# Reading the interface of a minibinder against YceI

The target is the polyisoprenoid-binding protein YceI from Mucilaginibacter: MKRLFFALILLLPAISMAQTKYNVTSSSVTYVVKNLGINTGGGFGGLQTASIVFDKQHLDASSIQATVDVKKLDSGIDSRDEHMKGADFFDVEHYPTITIKSVSFKQKGGNKFVGVFDLTLKATTKRIEIPFTLTDTGSNAVFQGSFKINRMDYGVGGSTLTLSNDVTIAVNIQAAK

The starting design is a minibinder of 64 residues: MSPRERIRAAYAVILRMLEEEMREHPGRLSPAEVERKLRRIENARSDEEKAYHLQDFEEYIKKR

The two are predicted to dock like this:
């Protein structure tokens, strides 16, 4: 007599314990500043480098570091771009990159977060808060953040009656897991 | 205040700064460069471009 055993094999899904590493697929870093009440602005052609390890379940193990290439500055006015890369503004010959490095993160509800970052611009590093959202669509994600700086805090140009000190920065990052 | 009113007011202030600088430090500013920067302001094709050229001129006058 042949004994037939049907074993029910429970396939448990493998639980991934790996931290979520994001590979940037496209990015945008732009700025807006007022000149005599007129919004003017430009961009840096996106991120030069990025290291993004982010897990909303493990914020204490998450980190974000990114740079922009200041030589890629494009304001739409060639003489302005040359001026902004010069010694009085970004001084690209001595400071070719702008860098952020994360310190900590807080979740603010849903997909909203605030990151504490060290922003290095020229010879000055200052700790800032960047509110951002993470929209996760499974294999892809979008990080979107916006913040203000005072350019005088970093020695980016002098005080003028024309150009405002306050600069609004927007960062948009599309990434794959 | 409108952008054009702001531009006109700023231009007047900057021209007074130029006059004072030329009086107090004769020869510091190049006459050719002053004329070139004034021409860029006058020939600007938008309010944004004119505001930029005013900023550039202000910085030039103030730079040591």
């Amino acid at each position: 007599m042949k004994r037939l055993f049907f074993a029910l094999i429970l396939l448990l899904p493998a639980i991934s314990m790996a931290q979520t590493k994001y590979n940037v697929t496209s990015s945008s870093v732009t700025y807006v500043v007022k000149n005599l009440g007129i919004n003017t602005g430009g961009g840096f052609g996106g991120l030069q480098t990025a290291s993004i390890v982010f897990d909303k379940q493990h914020l204490d193990a998450s980190s974000i570091q990114a740079t922009v290439d200041v030589k890629k500055l494009d304001s739409g006015i060639d003489s302005r771009d040359e001026h902004m890369k010069g010694a009085d503004f970004f001084d690209v010959e001595h400071y070719p990159t702008i860098t952020i490095k994360s310190v900590s993160f807080k979740q603010k509800g849903g997909n909203k977060f605030v990151g504490v970052f060290d922003l290095t611009l020229k010879a000055t590093t200052k700790r800032i808060e960047i509110p951002f959202t993470l929209t996760d669509t499974g294999s892809n994600a979008v990080f979107q953040g916006s913040f203000k700086i005072n350019r005088m805090d970093y020695g980016v140009g002098g005080s003028t009656l024309t150009l405002s000190n306050d600069v609004t920065i927007a960062v948009n990052i599309q990434a794959a897991k | 205040m409108s952008p054009r009113e702001r531009i006109r007011a700023a231009y007047a202030v900057i021209l007074r700064m130029l006059e004072e600088e030329m009086r107090e430090h004769p020869g510091r500013l190049s006459p050719a460069e002053v004329e070139r920067k004034l021409r860029r302001i006058e020939n600007a094709r938008s309010d944004e471009e004119k505001a930029y050229h005013l900023q550039d001129f202000e910085e030039y006058i103030k730079k040591r």

The site combines a strand-and-loop stretch of the target from Asn35 to Thr40, a helix carrying Ser79, Arg80 and His83, and loops containing Asp88, Phe89 and Ser159 to Leu163. The binder's third helix supplies most of the contacts, while its first helix rests against target Leu36 and Ile38. All structures and effects described here come from computation, with no experimental measurement.

Each mutant is built on the running best and compared with it. Its changes are carried forward only if it becomes the new running best.

## Helix 3 at the target's Thr160 loop

The first mutant carries E58D, and its predicted affinity is lower. Binder Glu58 lies against target Thr160 and Leu161, and it hydrogen bonds to the backbone of Leu161 and Thr162 as well as to the Thr162 side chain. Aspartate keeps only the bond to Leu161. The charge is the same, so the likely problem is reach: the side chain is one methylene shorter. Binder Lys62 also loses its bond to the backbone of target Ser159, and new packing elsewhere does not compensate.

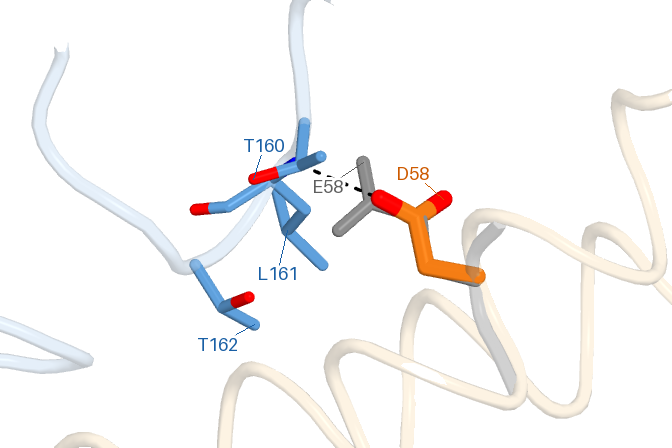
E58D beside target Thr160, Leu161 and Thr162, with the old side chain in gray, the new one in orange and target residues in blue. The close-ups each come from a single predicted structure, whose polar contacts are dashed; the text goes by what most predictions agree on, which may be fewer bonds.

A mutant combining D47E, Q55T and E58V is predicted to bind far worse. In the starting design, binder Asp47 only grazes target Ile38, whereas Gln55 hydrogen bonds to target Asn35 and packs against Leu163. The mutant cannot be placed reliably on the target. Valine cannot make the side-chain bonds of Glu58, and both valine and threonine are beta-branched residues that suit helices poorly, but no single change can be blamed.

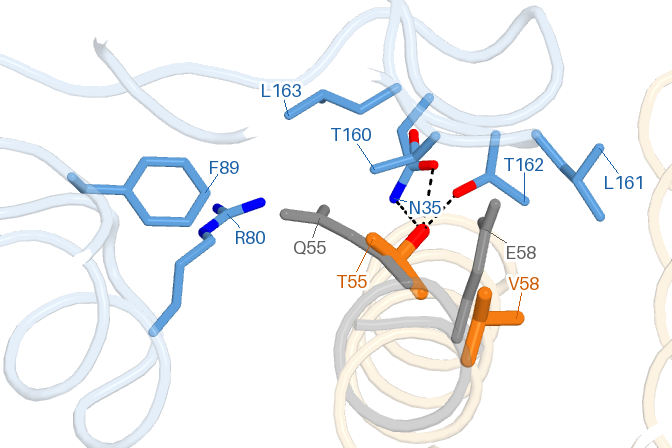
Q55T and E58V, with target Asn35, Arg80, Phe89 and Thr160 to Leu163.

## The start of helix 3 and target Arg80

With E48D, predicted affinity increases, and this mutant becomes the running best. Binder Glu48 hydrogen bonds to target Thr40 and packs against it. Aspartate gives up the packing but retains the bond and adds a salt bridge to target Arg80. Here the shorter side chain seems to put the carboxylate where it can serve both partners.

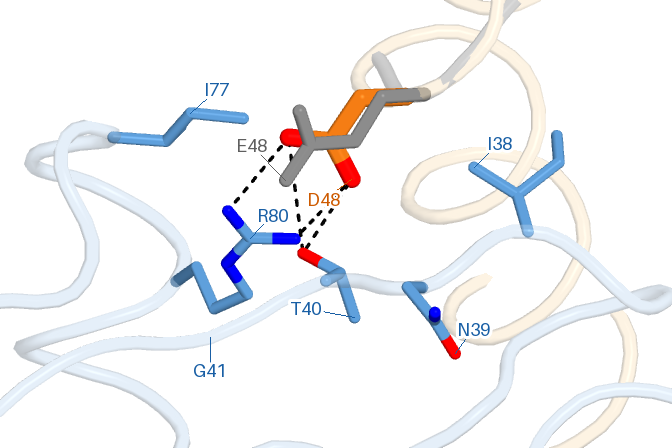
E48D among target Ile38 to Gly41, Ile77 and Arg80.

Adding P3A, A12R and Y52F is expected to enhance affinity, and all three changes are kept. Binder Ala3 contacts target Ile38 as proline does, and position 12 has no stable contact with either side chain. Binder Phe52 sits against target Ser79, Arg80 and His83, just like the tyrosine it replaces. The hydroxyl therefore appears dispensable, but the contacts do not explain the gain or show which change provides it.

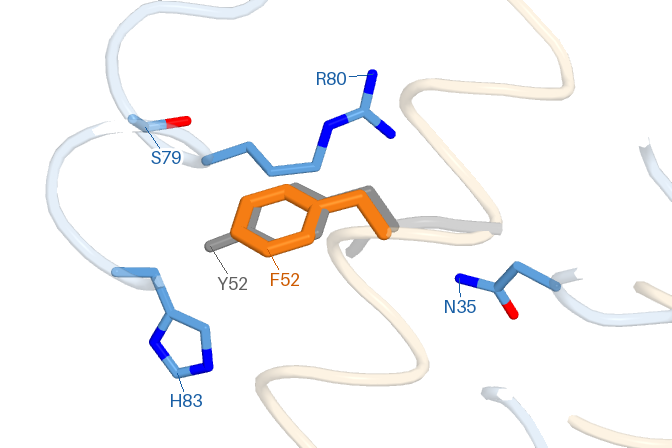
Y52F with target Asn35, Ser79, Arg80 and His83.

## The glutamates near the end of helix 3

The charge reversal E58K makes predicted affinity far lower. No dependable model of the complex emerges. Glutamate can accept hydrogen bonds from backbone NH groups in the target's Thr160 loop, whereas the lysine side chain can only donate, which probably makes it a poor partner for this loop.

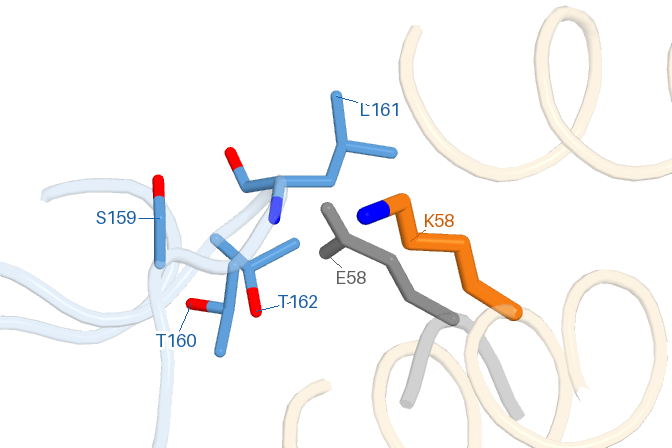
E58K next to target Ser159, Thr160, Leu161 and Thr162.

One position along, E59F is expected to reduce affinity greatly. Binder Glu59 hydrogen bonds to target His83 and leans on Phe89. Phenylalanine touches more of the target, namely His83, Phe89, Gly157 and Thr160, but cannot form that bond. Meanwhile, binder Gln55 switches its hydrogen bond from target Asn35 to His83, and binder Glu58 loses its bond to the backbone of target Thr162. The extra packing apparently cannot pay for a disturbed polar network.

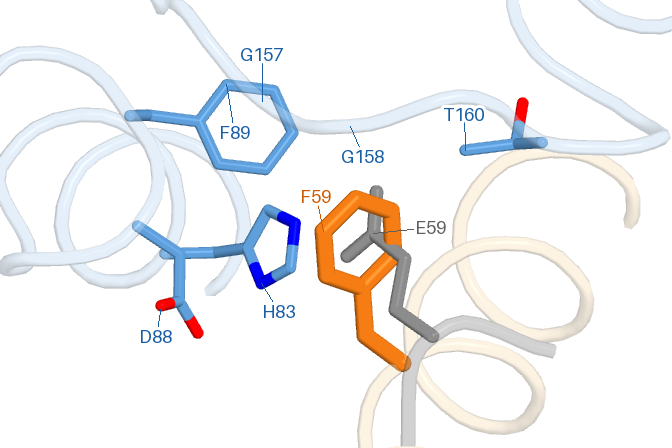
E59F with target His83, Asp88, Phe89, Gly157, Gly158 and Thr160.

## Around target Asn35 and Leu36

Predicted affinity decreases sharply when R6I, I14R and A51V are made together. In the running best, binder Arg6 lies on target Leu36, binder Ile14 brushes target Leu161 and Thr162, and binder Ala51 meets target Asn35 through packing and a backbone hydrogen bond. The mutant has no trustworthy bound arrangement. Crowding at position 51 is one possibility, though either change in helix 1 could also contribute.

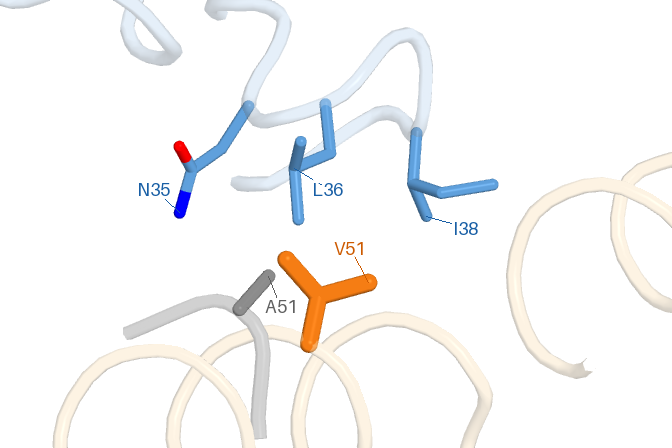
A51V beside target Asn35, Leu36 and Ile38.

The mutant with A10I, Q55P and D56E is predicted to bind much worse. Before the changes, binder Ala10 contacts target Leu36, binder Gln55 links target Asn35 and Leu163, and binder Asp56 hardly reaches target His83. Afterwards the binder's placement is uncertain. Proline is a natural suspect, since it removes the glutamine amide and tends to break a helix, but it is not tested alone.

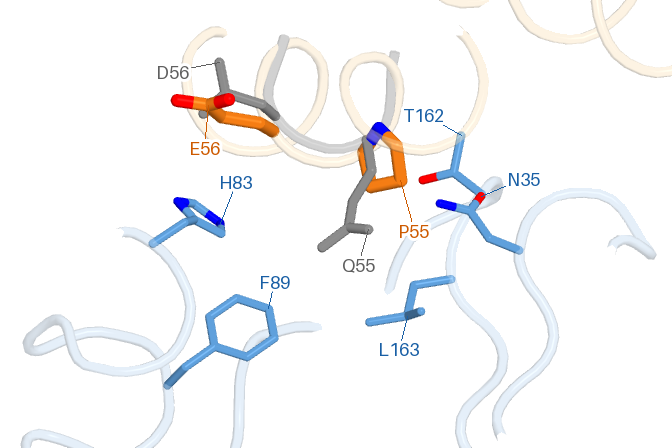
Q55P and D56E, overlaid on the earlier design's pose, with target Asn35, His83, Phe89, Thr162 and Leu163.

A51I on its own lowers predicted affinity. Isoleucine reaches target Leu36 as well as Asn35, but the backbone hydrogen bond to Asn35 disappears, as does the bond from binder Glu58 to the backbone of target Thr162. A small residue at position 51 probably lets helix 3 approach closely enough to make both.

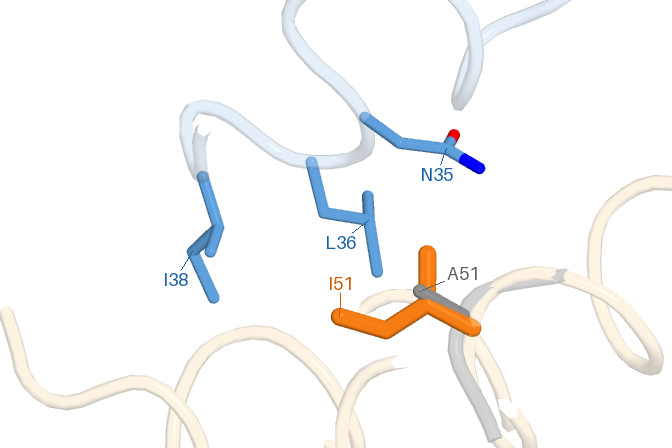
A51I with target Asn35, Leu36 and Ile38.

## Along the binding face of helix 3

For the combination of D48N, L54M and E58H, predicted affinity is far lower. Binder Asn48 hydrogen bonds to target Thr40 and Arg80 but, being neutral, forms no salt bridge. Binder Met54 rests more fully on target Leu36 than leucine does. Binder His58 still lies against target Thr160 and Leu161, yet makes none of the glutamate's hydrogen bonds. That loss fits the other results at position 58, although the missing salt bridge may matter too.

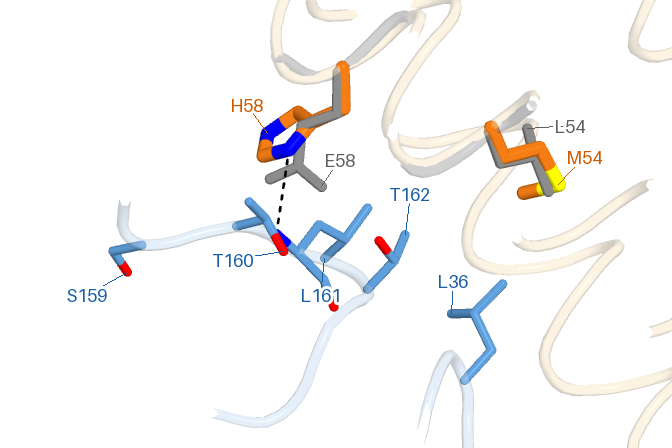
E58H and L54M, with target Leu36 and Ser159 to Thr162.

E59I brings a large decrease in predicted affinity. Isoleucine packs against target Phe89 and Thr160 but loses the hydrogen bond to His83, which again pairs with binder Gln55. Two differently shaped hydrophobic residues now give the same result, suggesting that position 59 needs a polar group for the histidine.

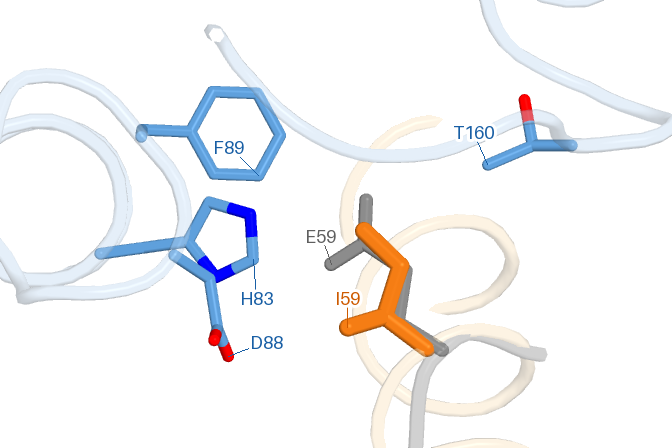
E59I among target His83, Asp88, Phe89 and Thr160.

The F52L mutant is predicted to bind far worse. Leucine keeps contact with target Arg80 and picks up Ile77, but leaves Ser79 and His83. In addition, binder Asp48 loses its bond to target Thr40, and binder Glu49 comes off target Ile77. A broad aromatic ring seems to cover the target helix and steady its neighbours in a way that leucine cannot.

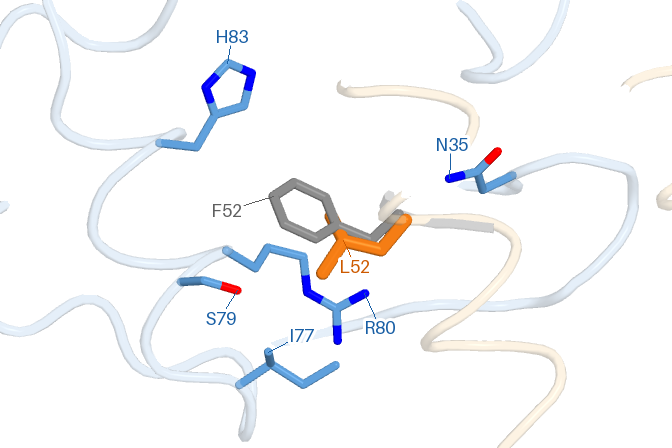
F52L with target Asn35, Ile77, Ser79, Arg80 and His83.

## Helix 1 and the binder's C-terminal end

With A10G, L38I and K62R, predicted affinity is higher, and all three changes pass into the running best. Binder Gly10 has only faint contact with target Leu36, and binder position 38, in helix 2, has no lasting target contact before or after. Binder Arg62 skims target Ser159 to Leu161 without the lysine's hydrogen bond. Elsewhere, binder Ile7 settles onto target Ile38, and binder Leu54 onto target Leu36, which binder Arg6 leaves. A small repacking of the helices may explain the gain, but it cannot be assigned to one change.

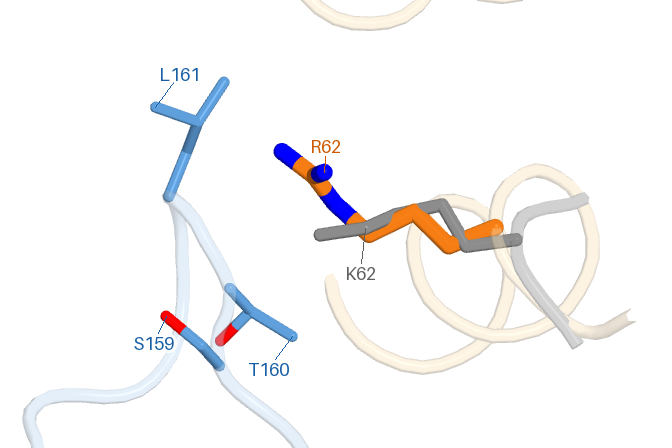
K62R beside target Ser159, Thr160 and Leu161.

Together, A51V, E59R and K63S are expected to reduce affinity severely. The complex cannot be modelled with confidence, so only the former contacts offer clues. The changes enlarge the alanine next to target Asn35, reverse the charge facing target His83, and remove the lysine that forms a salt bridge with target Asp88. Any of these could contribute.

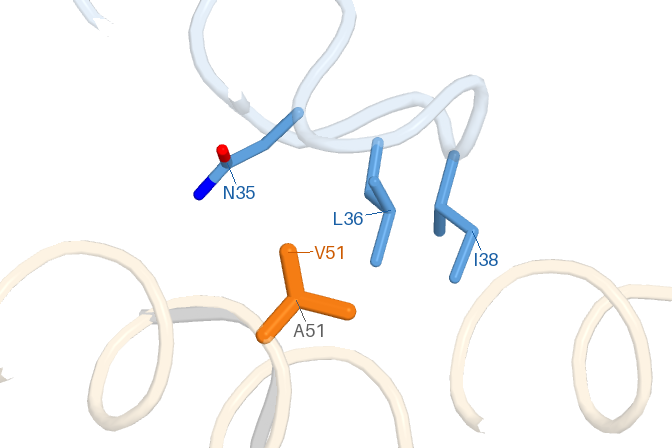
A51V and the target residues Asn35, Leu36 and Ile38.

Predicted affinity decreases steeply with I7V. Binder Ile7 packs against target Ile38, and with valine, just one carbon smaller, no reliable binding geometry is found. That carbon may support the contact or the seating of helix 1, but this one contact does not readily explain so large an effect.

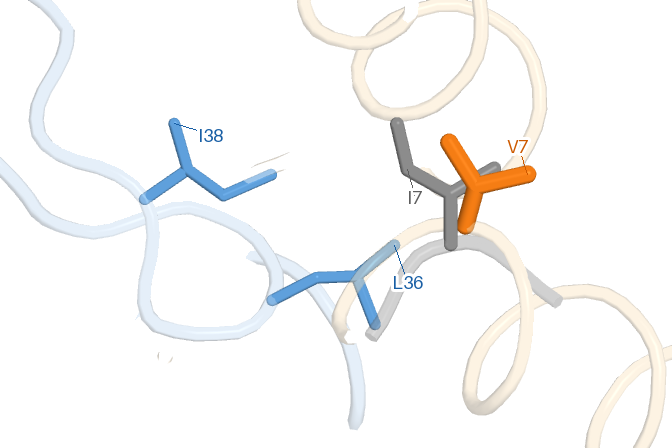
I7V, superimposed on the earlier design's pose, with target Leu36 and Ile38.

## The whole interface

The best design overall carries P3A, A10G, A12R, L38I, E48D, Y52F and K62R, and it is predicted to bind far better than the starting design.

Its sequence is: MSARERIRAGYRVILRMLEEEMREHPGRLSPAEVERKIRRIENARSDDEKAFHLQDFEEYIRKR

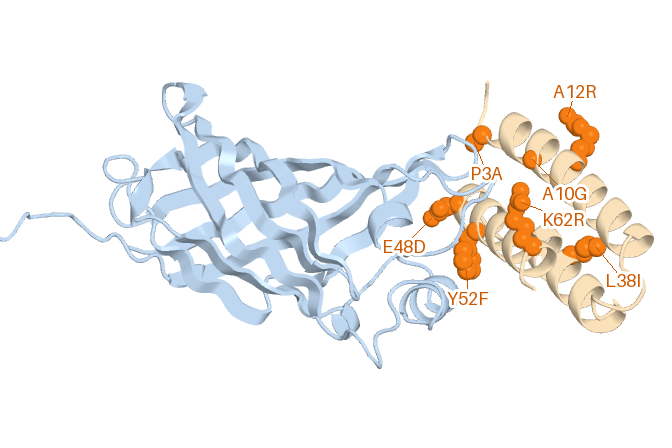
The final complex, with the target in pale blue, the binder in pale orange and side chains that differ from the start as orange spheres.

Against this target, the predictions favor a helix with precisely placed acidic groups. On the binder, they favor glutamate at 58 to reach the backbone of target Leu161 and Thr162, glutamate at 59 for target His83, and the shorter aspartate at 48 for target Thr40 and Arg80. They also favor an aromatic ring at 52 against the target helix, a small alanine at 51 beside target Asn35, and isoleucine at 7 on target Ile38. Binder Leu54, Gln55 and Lys63 contact target Leu36, Asn35 and Asp88, respectively, although none is tested alone.

The predictions argue against shortening Glu58 or reversing its charge, making position 59 hydrophobic, adding bulk at 51, and trimming Phe52 or Ile7. At this site, extra packing gained at the cost of the hydrogen bonds to target Asn35, His83 or Thr162 repeatedly goes with lower predicted affinity.